# Mutations in an antibody Fv modelled against bacterial YrbA

Target, the bacterial protein YrbA: MSVPRLEDVRELIERAIPGARVEVEDFAGGGGDHLTARVVSERFAGLSRLEQHRLVYAAVEAELGSGAIHALSIKTAVPGQT

Starting Fv, with each chain numbered sequentially: VH: QVQLQESGPGLVKPSETLSLTCTVSGGSGDGLVLGSGWIRQPPGKGLEWIGSILLSRRTYYNPSLKSRVTISVDTSKNQFSLKMNSMTAADTAVYYCARIVGFYDEDGELTINTSFAYWGQGTLVTVSS VL: QSALTQPPSVSGAPGQRVAISCTGSSANIGVAIYVHWYQQLPRTAPKLLIYGNSNRPSGVPDRFSGSQSGTSASLVITGLQPEDEADYFCQSQVRGPPLRVFGTGTKVTVL

Backbone model:
């Protein structure tokens, strides 16, 4: 099982949440399996933080379950928030 | 408040199939529920992960057990189950069900690192003729 | 044998400090990036004590602390109490295959 590229993870999230702006970073150079995903989308408007995070989690559930991603930190925002 | 309870037979004959059910009650607890799992512990020994089932119903199994294990979920009953074929004396153990939860940090960021946050009481399964 | 090695036992008097190591095997170098710890009191189920190397769930006293460096992790108990007498297990996830691995377990004895 290979470690997914940051680009692949970004694309998974973008595909699951069309129109989202997605940045994926490798946490402290941890070999690509400890990631931070920052996701900005109008789709998050009116959703609780929990609901927003569930949308992002669903996009990468397989990679977390398989161990290709060991840990994921998720940040979400609606466009226009600082 | 989150409670998990295992149920099923305490005695199984060699070569038979073990069937256990875990019933979850008391809400979701802290954090984001990600899935559930089964872990076993032979008497006086350590813990062995059997497998997990995620919210999408994807399943992942310990490779040493994969050929004879099935985990499934019934969301309408808040239950998930374990079936294990071809039991032998080496499978005598306490079987635990557990909940996988992602926790929020101080900054409100969700960190998902697949720990087993809530455990059932365990049920002893003895394999004996 | 588990891929994560712990000392079989450690002991201390009430009020003292004990530390429990959790070391990845040579076959699992690089596997223990996030480590979780579980406390198992006699004849009870394990309880999550530390997650993500160093985080305490609600209700876990701050005398329990965790850390990770390289392929090793450590659980430290300060101000040891009689009720801390238990088995302690580390757990990680092997990089690549979806295998969750528990440590061999450490019995803490309070003298």
């Amino acid at each position: 099982m290979s470690v997914p590229r940051l680009e692949d993870v970004r694309e998974l999230i973008e595909r699951a949440i069309p129109g989202a702006r997605v940045e994926v970073e490798d946490f402290a150079g941890g070999g690509g399996d400890h990631l931070t995903a920052r996701v900005v989308s109008e789709r998050f408007a009116g959703l609780s933080r929990l609901e927003q995070h569930r949308l992002v989690y669903a996009a990468v559930e397989a990679e977390l379950g398989s161990g290709a991603i060991h840990a994921l930190s998720i940040k979400t925002a609606v466009p226009g928030q600082t | 408040q989150v409670q998990l309870q295992e149920s099923g037979p305490g005695l199984v004959k060699p070569s038979e199939t073990l069937s256990l059910t875990c019933t979850v009650s008391g809400g979701s607890g802290d954090g984001l529920v990600l899935g559930s799992g089964w872990i076993r512990q032979p008497p006086g020994k350590g813990l062995e992960w059997i497998g997990s089932i995620l919210l999408s119903r994807r399943t992942y199994y310990n490779p040493s057990l994969k050929s004879r294990v099935t985990i499934s979920v019934d969301t309408s009953k808040n239950q998930f189950s374990l079936k294990m074929n071809s039991m032998t004396a080496a499978d005598t153990a306490v079987y635990y069900c557990a909940r996988i939860v992602g926790f929020y940090d101080e900054d409100g960021e969700l960190t998902i690192n697949t720990s087993f946050a809530y455990w059932g009481q365990g049920t002893l399964v003895t394999v004996s003729s | 044998q588990s891929a994560l090695t712990q000392p079989p036992s450690v002991s201390g008097a009430p009020g003292q400090r004990v530390a429990i190591s959790c070391t990845g095997s040579s076959a699992n170098i690089g596997v223990a990036i996030y480590v979780h710890w579980y406390q198992q009191l006699p004849r009870t189920a394990p309880k999550l004590l530390i997650y993500g190397n160093s985080n305490r769930p609600s209700g876990v006293p701050d005398r329990f602390s965790g850390s990770q460096s390289g392929t090793s992790a450590s659980l430290v108990i300060t101000g040891l109490q009689p009720e801390d007498e238990a088995d302690y297990f580390c757990q990680s996830q092997v990089r690549g295959p979806p295998l969750r691995v528990f440590g061999t377990g450490t019995k803490v004895t309070v003298l």

All structures and mutation effects described here come from computation, and none has been measured.

1. Heavy-chain E106S improves predicted binding, and this mutant replaces the starting design as the reference. Neither glutamate nor serine at this CDR-H3 position makes a lasting target contact. Light-chain Leu99 takes over from Pro98 against target Ser66, but the contacts do not explain the gain.

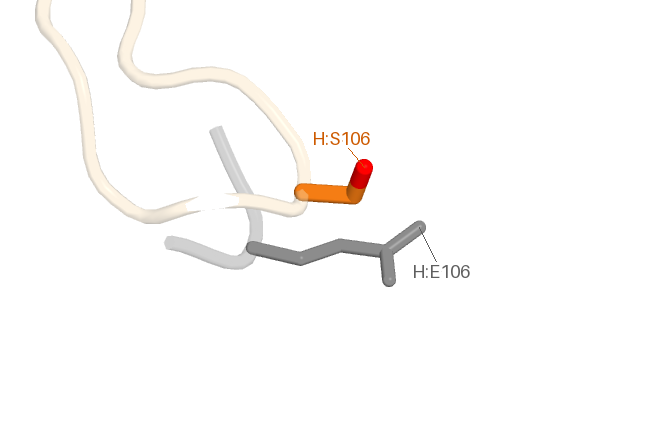
Heavy-chain E106S, with the old side chain gray and the new one orange; target residues, blue in close-ups, are too distant to appear. In every panel, a dashed line is a polar contact in that particular model; only those that persist from model to model count as bonds in the text.

2. Heavy-chain L55I with S56G is strongly disfavored by the calculation. In the reference, both CDR-H2 residues hydrogen-bond through their backbones to the helical target residue Glu61, as does the serine side chain. The mutant cannot be placed reliably. Removing the hydroxyl and changing backbone flexibility may disrupt this carboxylate-binding site.

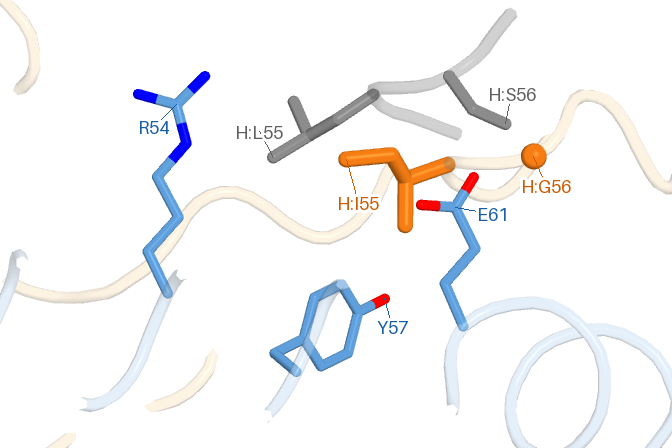
Heavy-chain L55I and S56G with target Arg54, Tyr57 and Glu61.

3. Heavy-chain R58F lowers predicted affinity. The CDR-H2 arginine rests against target Ala62, which phenylalanine only grazes. A positive charge probably suits the nearby target Glu61, with which the arginine pairs in the starting model.

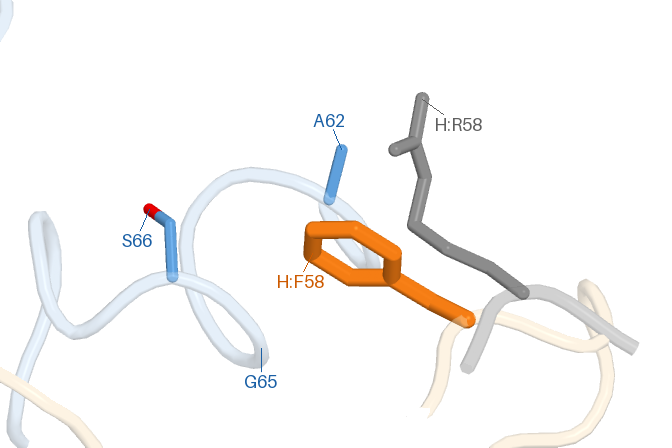
Heavy-chain R58F with target Ala62, Gly65 and Ser66.

4. The heavy-chain L54M and T114S mutant is predicted to bind worse. Leu54 in CDR-H2 packs against target Glu61, whereas methionine only brushes Glu61 and Tyr57, and heavy-chain Leu34 loses its backbone hydrogen bond to that tyrosine. Neither residue at CDR-H3 position 114 contacts the target consistently. Looser packing may be responsible, though neither mutation is isolated.

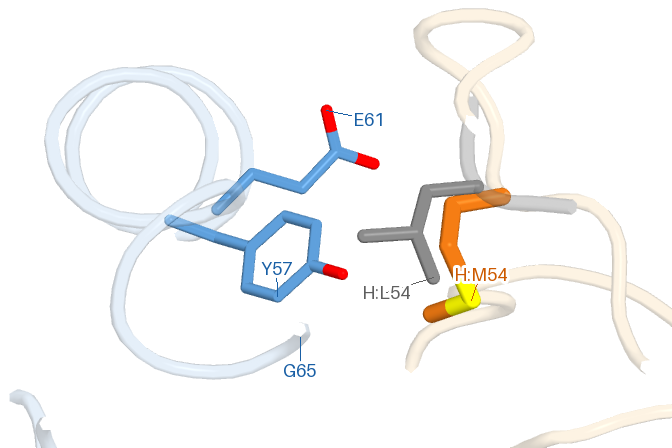
Heavy-chain L54M with target Tyr57, Glu61 and Gly65.

5. Heavy-chain L54Y with light-chain I33Q greatly increases predicted affinity, and both are carried forward. Tyrosine keeps the contact with target Glu61 and extends to Gly65, where the absence of a side chain plausibly lets a ring lie against the helix. In CDR-L1, glutamine gives up isoleucine's packing against target His70 and just reaches Asp33. Heavy-chain Leu55, Glu109 and Ile112 gain packing against target Tyr57, Ser73 and Leu72, respectively. Either mutation may contribute.

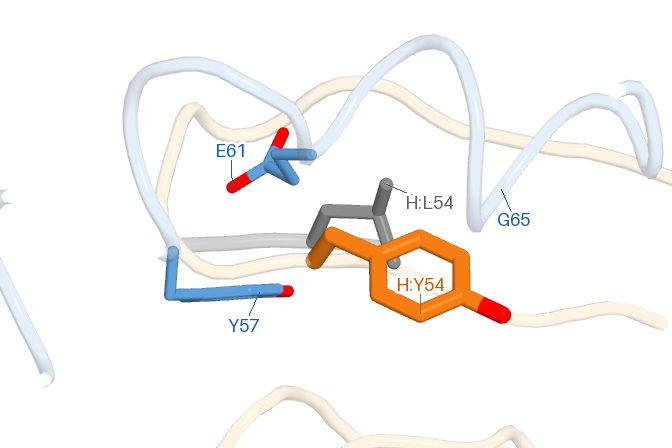
Heavy-chain L54Y with target Tyr57, Glu61 and Gly65.

6. Heavy-chain I112V with N113A sharply reduces predicted binding. Valine preserves the CDR-H3 backbone pairing with target Leu72 and packing against Tyr57 and Leu64, but no longer packs against Leu72 or Ile74. Alanine loses asparagine's marginal contact with target Leu64, and heavy-chain Thr114 also leaves that residue. Shortening both neighbors may leave this hydrophobic patch underfilled.

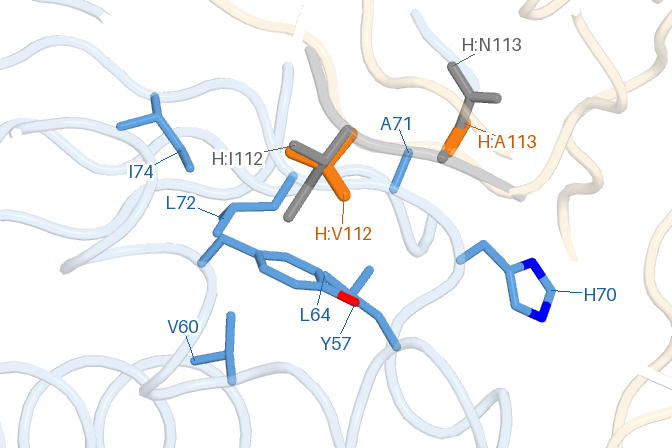
Heavy-chain I112V and N113A with target Tyr57, Leu64, Ala71, Leu72 and Ile74.

7. With heavy-chain L55M and T114A, predicted affinity is much lower. Methionine only skims target Arg54, losing leucine's packing against Tyr57 and backbone hydrogen bond to Glu61. Alanine lacks threonine's contact with target Leu64, and heavy-chain Ile112 loses packing against target Leu72 and Ile74. Both CDR-H2 and CDR-H3 appear to loosen.

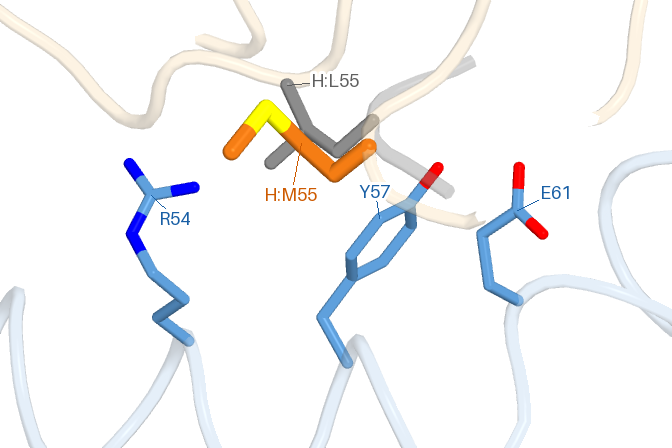
Heavy-chain L55M with target Arg54, Tyr57 and Glu61.

8. Heavy-chain L55P with G108I is disfavored by the calculation. Proline still lies against target Tyr57, but it has no amide hydrogen, and the backbone bond to Glu61 disappears. Isoleucine packs against target Arg49, which glycine hardly reaches, apparently without compensating.

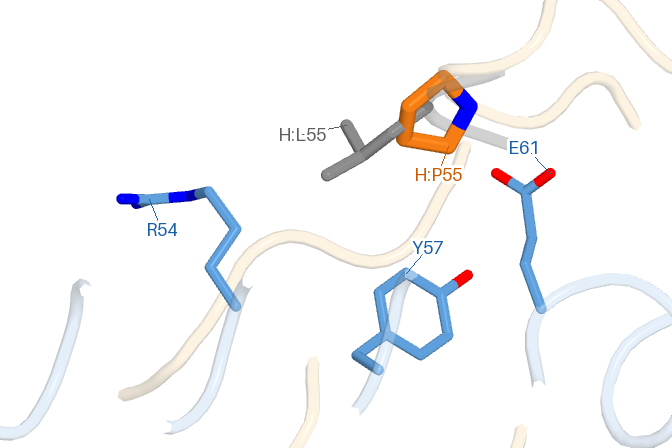
Heavy-chain L55P with target Arg54, Tyr57 and Glu61.

9. Heavy-chain Y54H with light-chain R95L is predicted to bind far worse. In the reference, the tyrosine covers target Glu61 and Gly65, while the CDR-L3 arginine contacts target Val3 and forms a salt bridge with Asp33. Leucine cannot supply that charge, a plausible cost, but the mutant's placement is too uncertain to assign contacts.

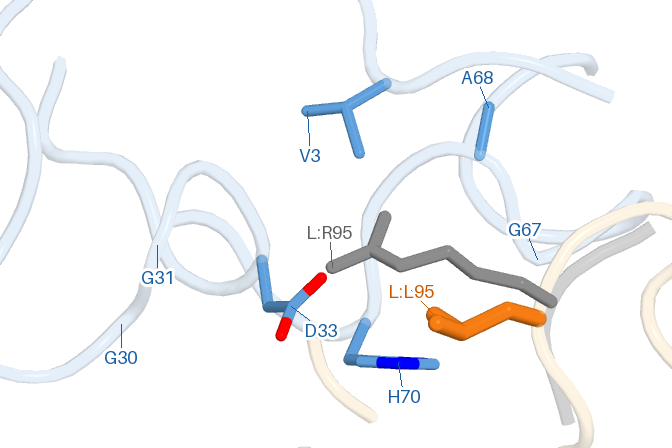
Light-chain R95L, overlaid on the reference pose, with target Val3, Asp33 and His70.

10. Predicted affinity decreases steeply with heavy-chain Y54W and light-chain P97D. Tryptophan retains the contacts with target Glu61 and Gly65, and aspartate turns a faint CDR-L3 contact with target Ser66 into a backbone hydrogen bond. However, heavy-chain Leu55, Ile112 and Thr114 lose packing against target Tyr57, Leu72 and Leu64, respectively. The larger ring or the altered loop may displace these hydrophobic contacts.

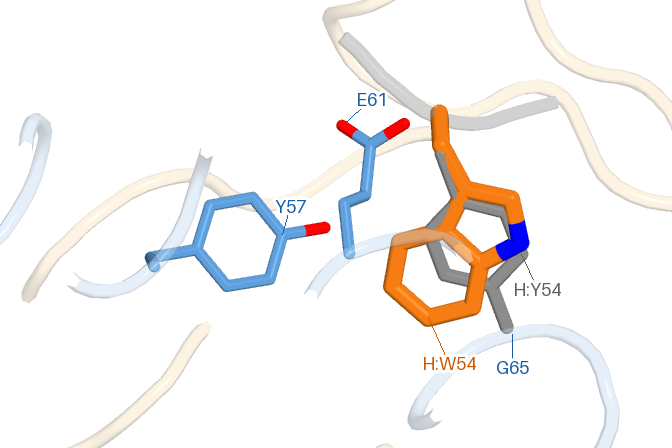
Heavy-chain Y54W with target Tyr57, Glu61 and Gly65.

11. Heavy-chain D107N with L110F greatly reduces predicted binding. CDR-H3 position 107 has no persistent contact before or after, and phenylalanine reproduces leucine's packing against target His53 and Ile74 and its backbone pairing with Ile74. Heavy-chain Glu109 trades contact with target Ser73 for a salt bridge to Lys75, while heavy-chain Leu55 and Ile112 lose packing against target Tyr57 and Leu72. The added bulk may unsettle neighboring residues.

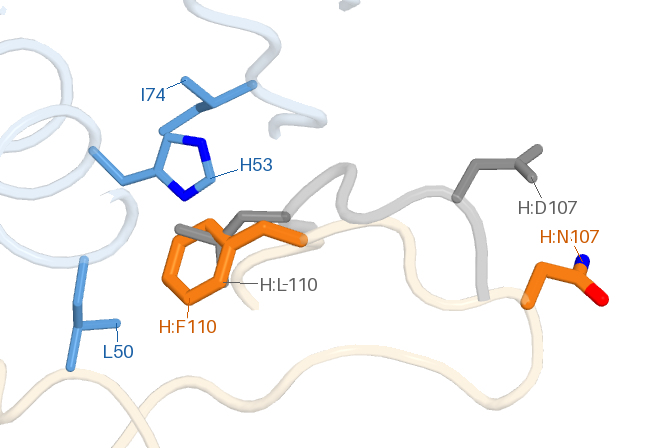
Heavy-chain L110F and D107N with target Leu50, His53 and Ile74.

12. Heavy-chain L32F with E109T is favored by the calculation and becomes the reference. In CDR-H1, phenylalanine keeps leucine's contacts with target Leu50, His53 and Arg54 and adds Tyr57. Threonine keeps target Ser73 and adds Lys75, which now forms a salt bridge with heavy-chain Asp107. Broader coverage of helix and strand seems to outweigh some lost CDR-H3 packing at target Leu50 and Ile74.

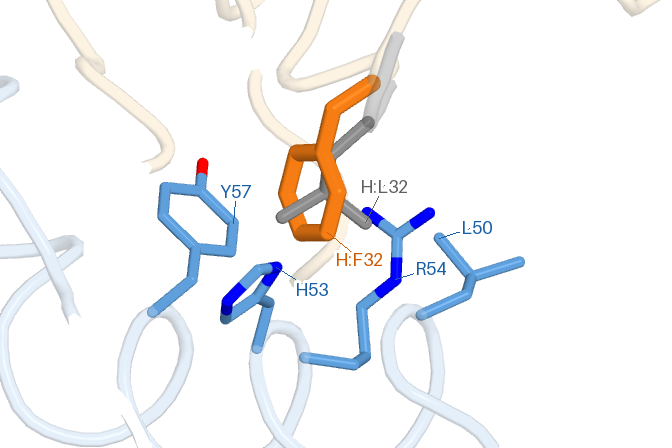
Heavy-chain L32F with target Leu50, His53, Arg54 and Tyr57.

13. Heavy-chain T114R gives much lower predicted affinity. Arginine retains the contact with target Leu64 and adds hydrogen bonds to the Leu64 and Ile69 backbones. Meanwhile, heavy-chain Tyr60 loses its bond to target Ala62, and packing disappears between heavy-chain Ile112 and target Leu72 and between light-chain Gln93 and target Gly67. A long, charged side chain is probably hard to accommodate here.

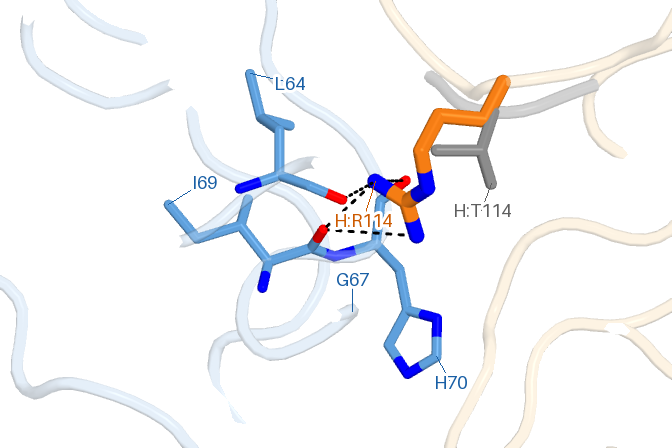
Heavy-chain T114R with target Leu64, Gly67, Ile69 and His70.

14. Heavy-chain I112V with light-chain P98S improves predicted binding, and both enter the reference. Valine maintains packing against target Tyr57, Leu64 and Leu72, along with the backbone pairing. Serine packs against target Ser66 and hydrogen-bonds to its backbone, where proline makes only glancing contact. The contrast with mutant 6 suggests that the outcome with valine depends on the accompanying mutations.

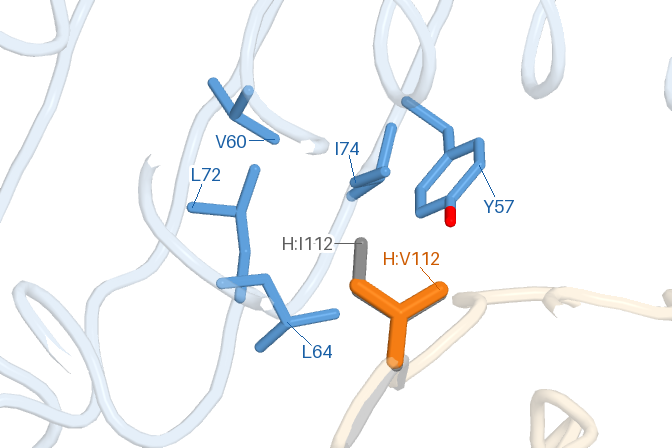
Heavy-chain I112V with target Tyr57, Val60, Leu64, Leu72 and Ile74.

15. The calculation strongly disfavors heavy-chain L110Y with V112W. The reference residues pair with the target strand at Ile74 and Leu72 and pack toward His53, Tyr57 and Leu64. No dependable binding mode emerges for the mutant, possibly because large rings cannot fit while the backbones remain paired.

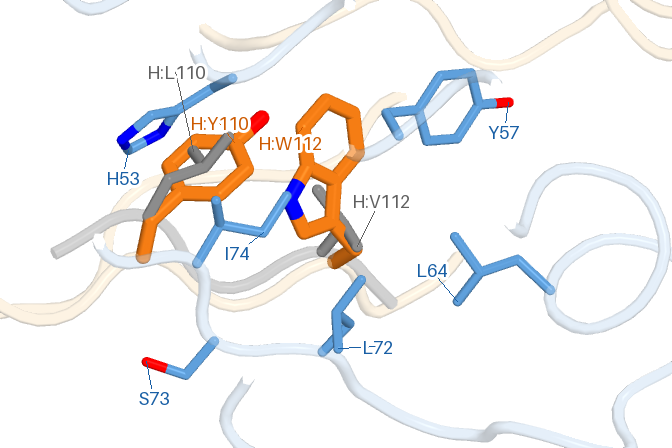
Heavy-chain V112W and L110Y with target His53, Tyr57, Leu64, Leu72 and Ile74.

16. Heavy-chain N113W with light-chain S98Q decreases predicted affinity. Tryptophan extends asparagine's contact with target Ala71 to His34 and His70, while light-chain Tyr34 loses contact with that alanine. Glutamine forfeits serine's hydrogen bond and packing at target Ser66. These losses may outweigh the added aromatic contact.

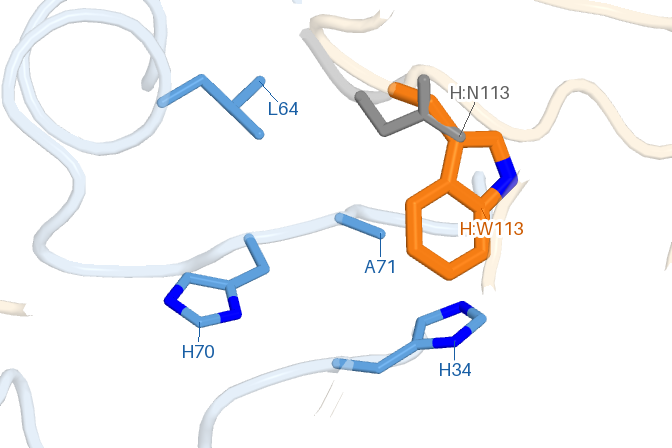
Heavy-chain N113W with target His34, Leu64, His70 and Ala71.

17. Light-chain Y34R is predicted to bind much worse. The CDR-L1 tyrosine lies against target His34, His70 and Ala71. Arginine keeps the histidine contacts and gains a salt bridge with target Asp33 but loses Ala71, and heavy-chain Val33 loses its backbone bond to target Arg54. This surface appears to suit a ring better than an added charge pair.

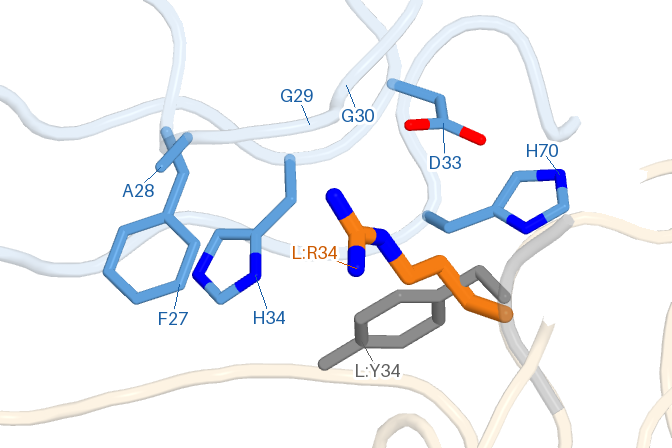
Light-chain Y34R with target Asp33, His34 and His70.

Mutant 14 is the best design overall, with far higher predicted affinity than the starting Fv and a confidently modelled interface. It carries heavy-chain L32F, L54Y, E106S, E109T and I112V, and light-chain I33Q and P98S.

Final Fv: VH: QVQLQESGPGLVKPSETLSLTCTVSGGSGDGFVLGSGWIRQPPGKGLEWIGSIYLSRRTYYNPSLKSRVTISVDTSKNQFSLKMNSMTAADTAVYYCARIVGFYDSDGTLTVNTSFAYWGQGTLVTVSS VL: QSALTQPPSVSGAPGQRVAISCTGSSANIGVAQYVHWYQQLPRTAPKLLIYGNSNRPSGVPDRFSGSQSGTSASLVITGLQPEDEADYFCQSQVRGPSLRVFGTGTKVTVL

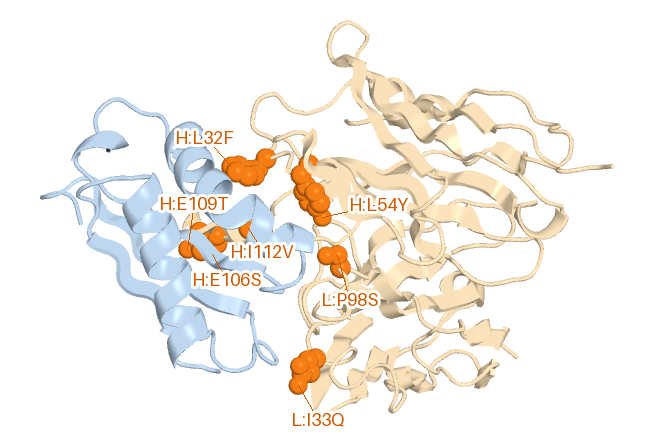
The final complex, with YrbA pale blue, the Fv pale orange and side chains that differ from the start as orange spheres.

Against the YrbA helices, the predictions favor designs with heavy-chain Phe32 over target Leu50 to Tyr57 and heavy-chain Tyr54 over target Glu61 and Gly65. Target Glu61 is best served by hydrogen-bond donors and a positive charge, from heavy-chain Leu55, Ser56 and Arg58. Along the target strand, the favored CDR-H3 pairs its backbone through aliphatic residues at 110 and 112, keeps a compact threonine at 114, and offers Asp107 to target Lys75. On the light chain, the favored set is aromatic Tyr34 against target His34, His70 and Ala71, basic Arg95 against target Asp33, and small, polar Ser98 against target Ser66.

The predictions disfavor phenylalanine at heavy-chain 58 and arginine at heavy-chain 114 or light-chain 34. Paired mutations argue, less directly, against replacing heavy-chain Leu55, Tyr54 or Asn113, removing the light-chain Arg95 charge, or putting aromatic bulk at heavy-chain 110 and 112. New hydrogen bonds or salt bridges often fail to improve predicted binding when packing against target Tyr57, Leu64 or Leu72 is lost.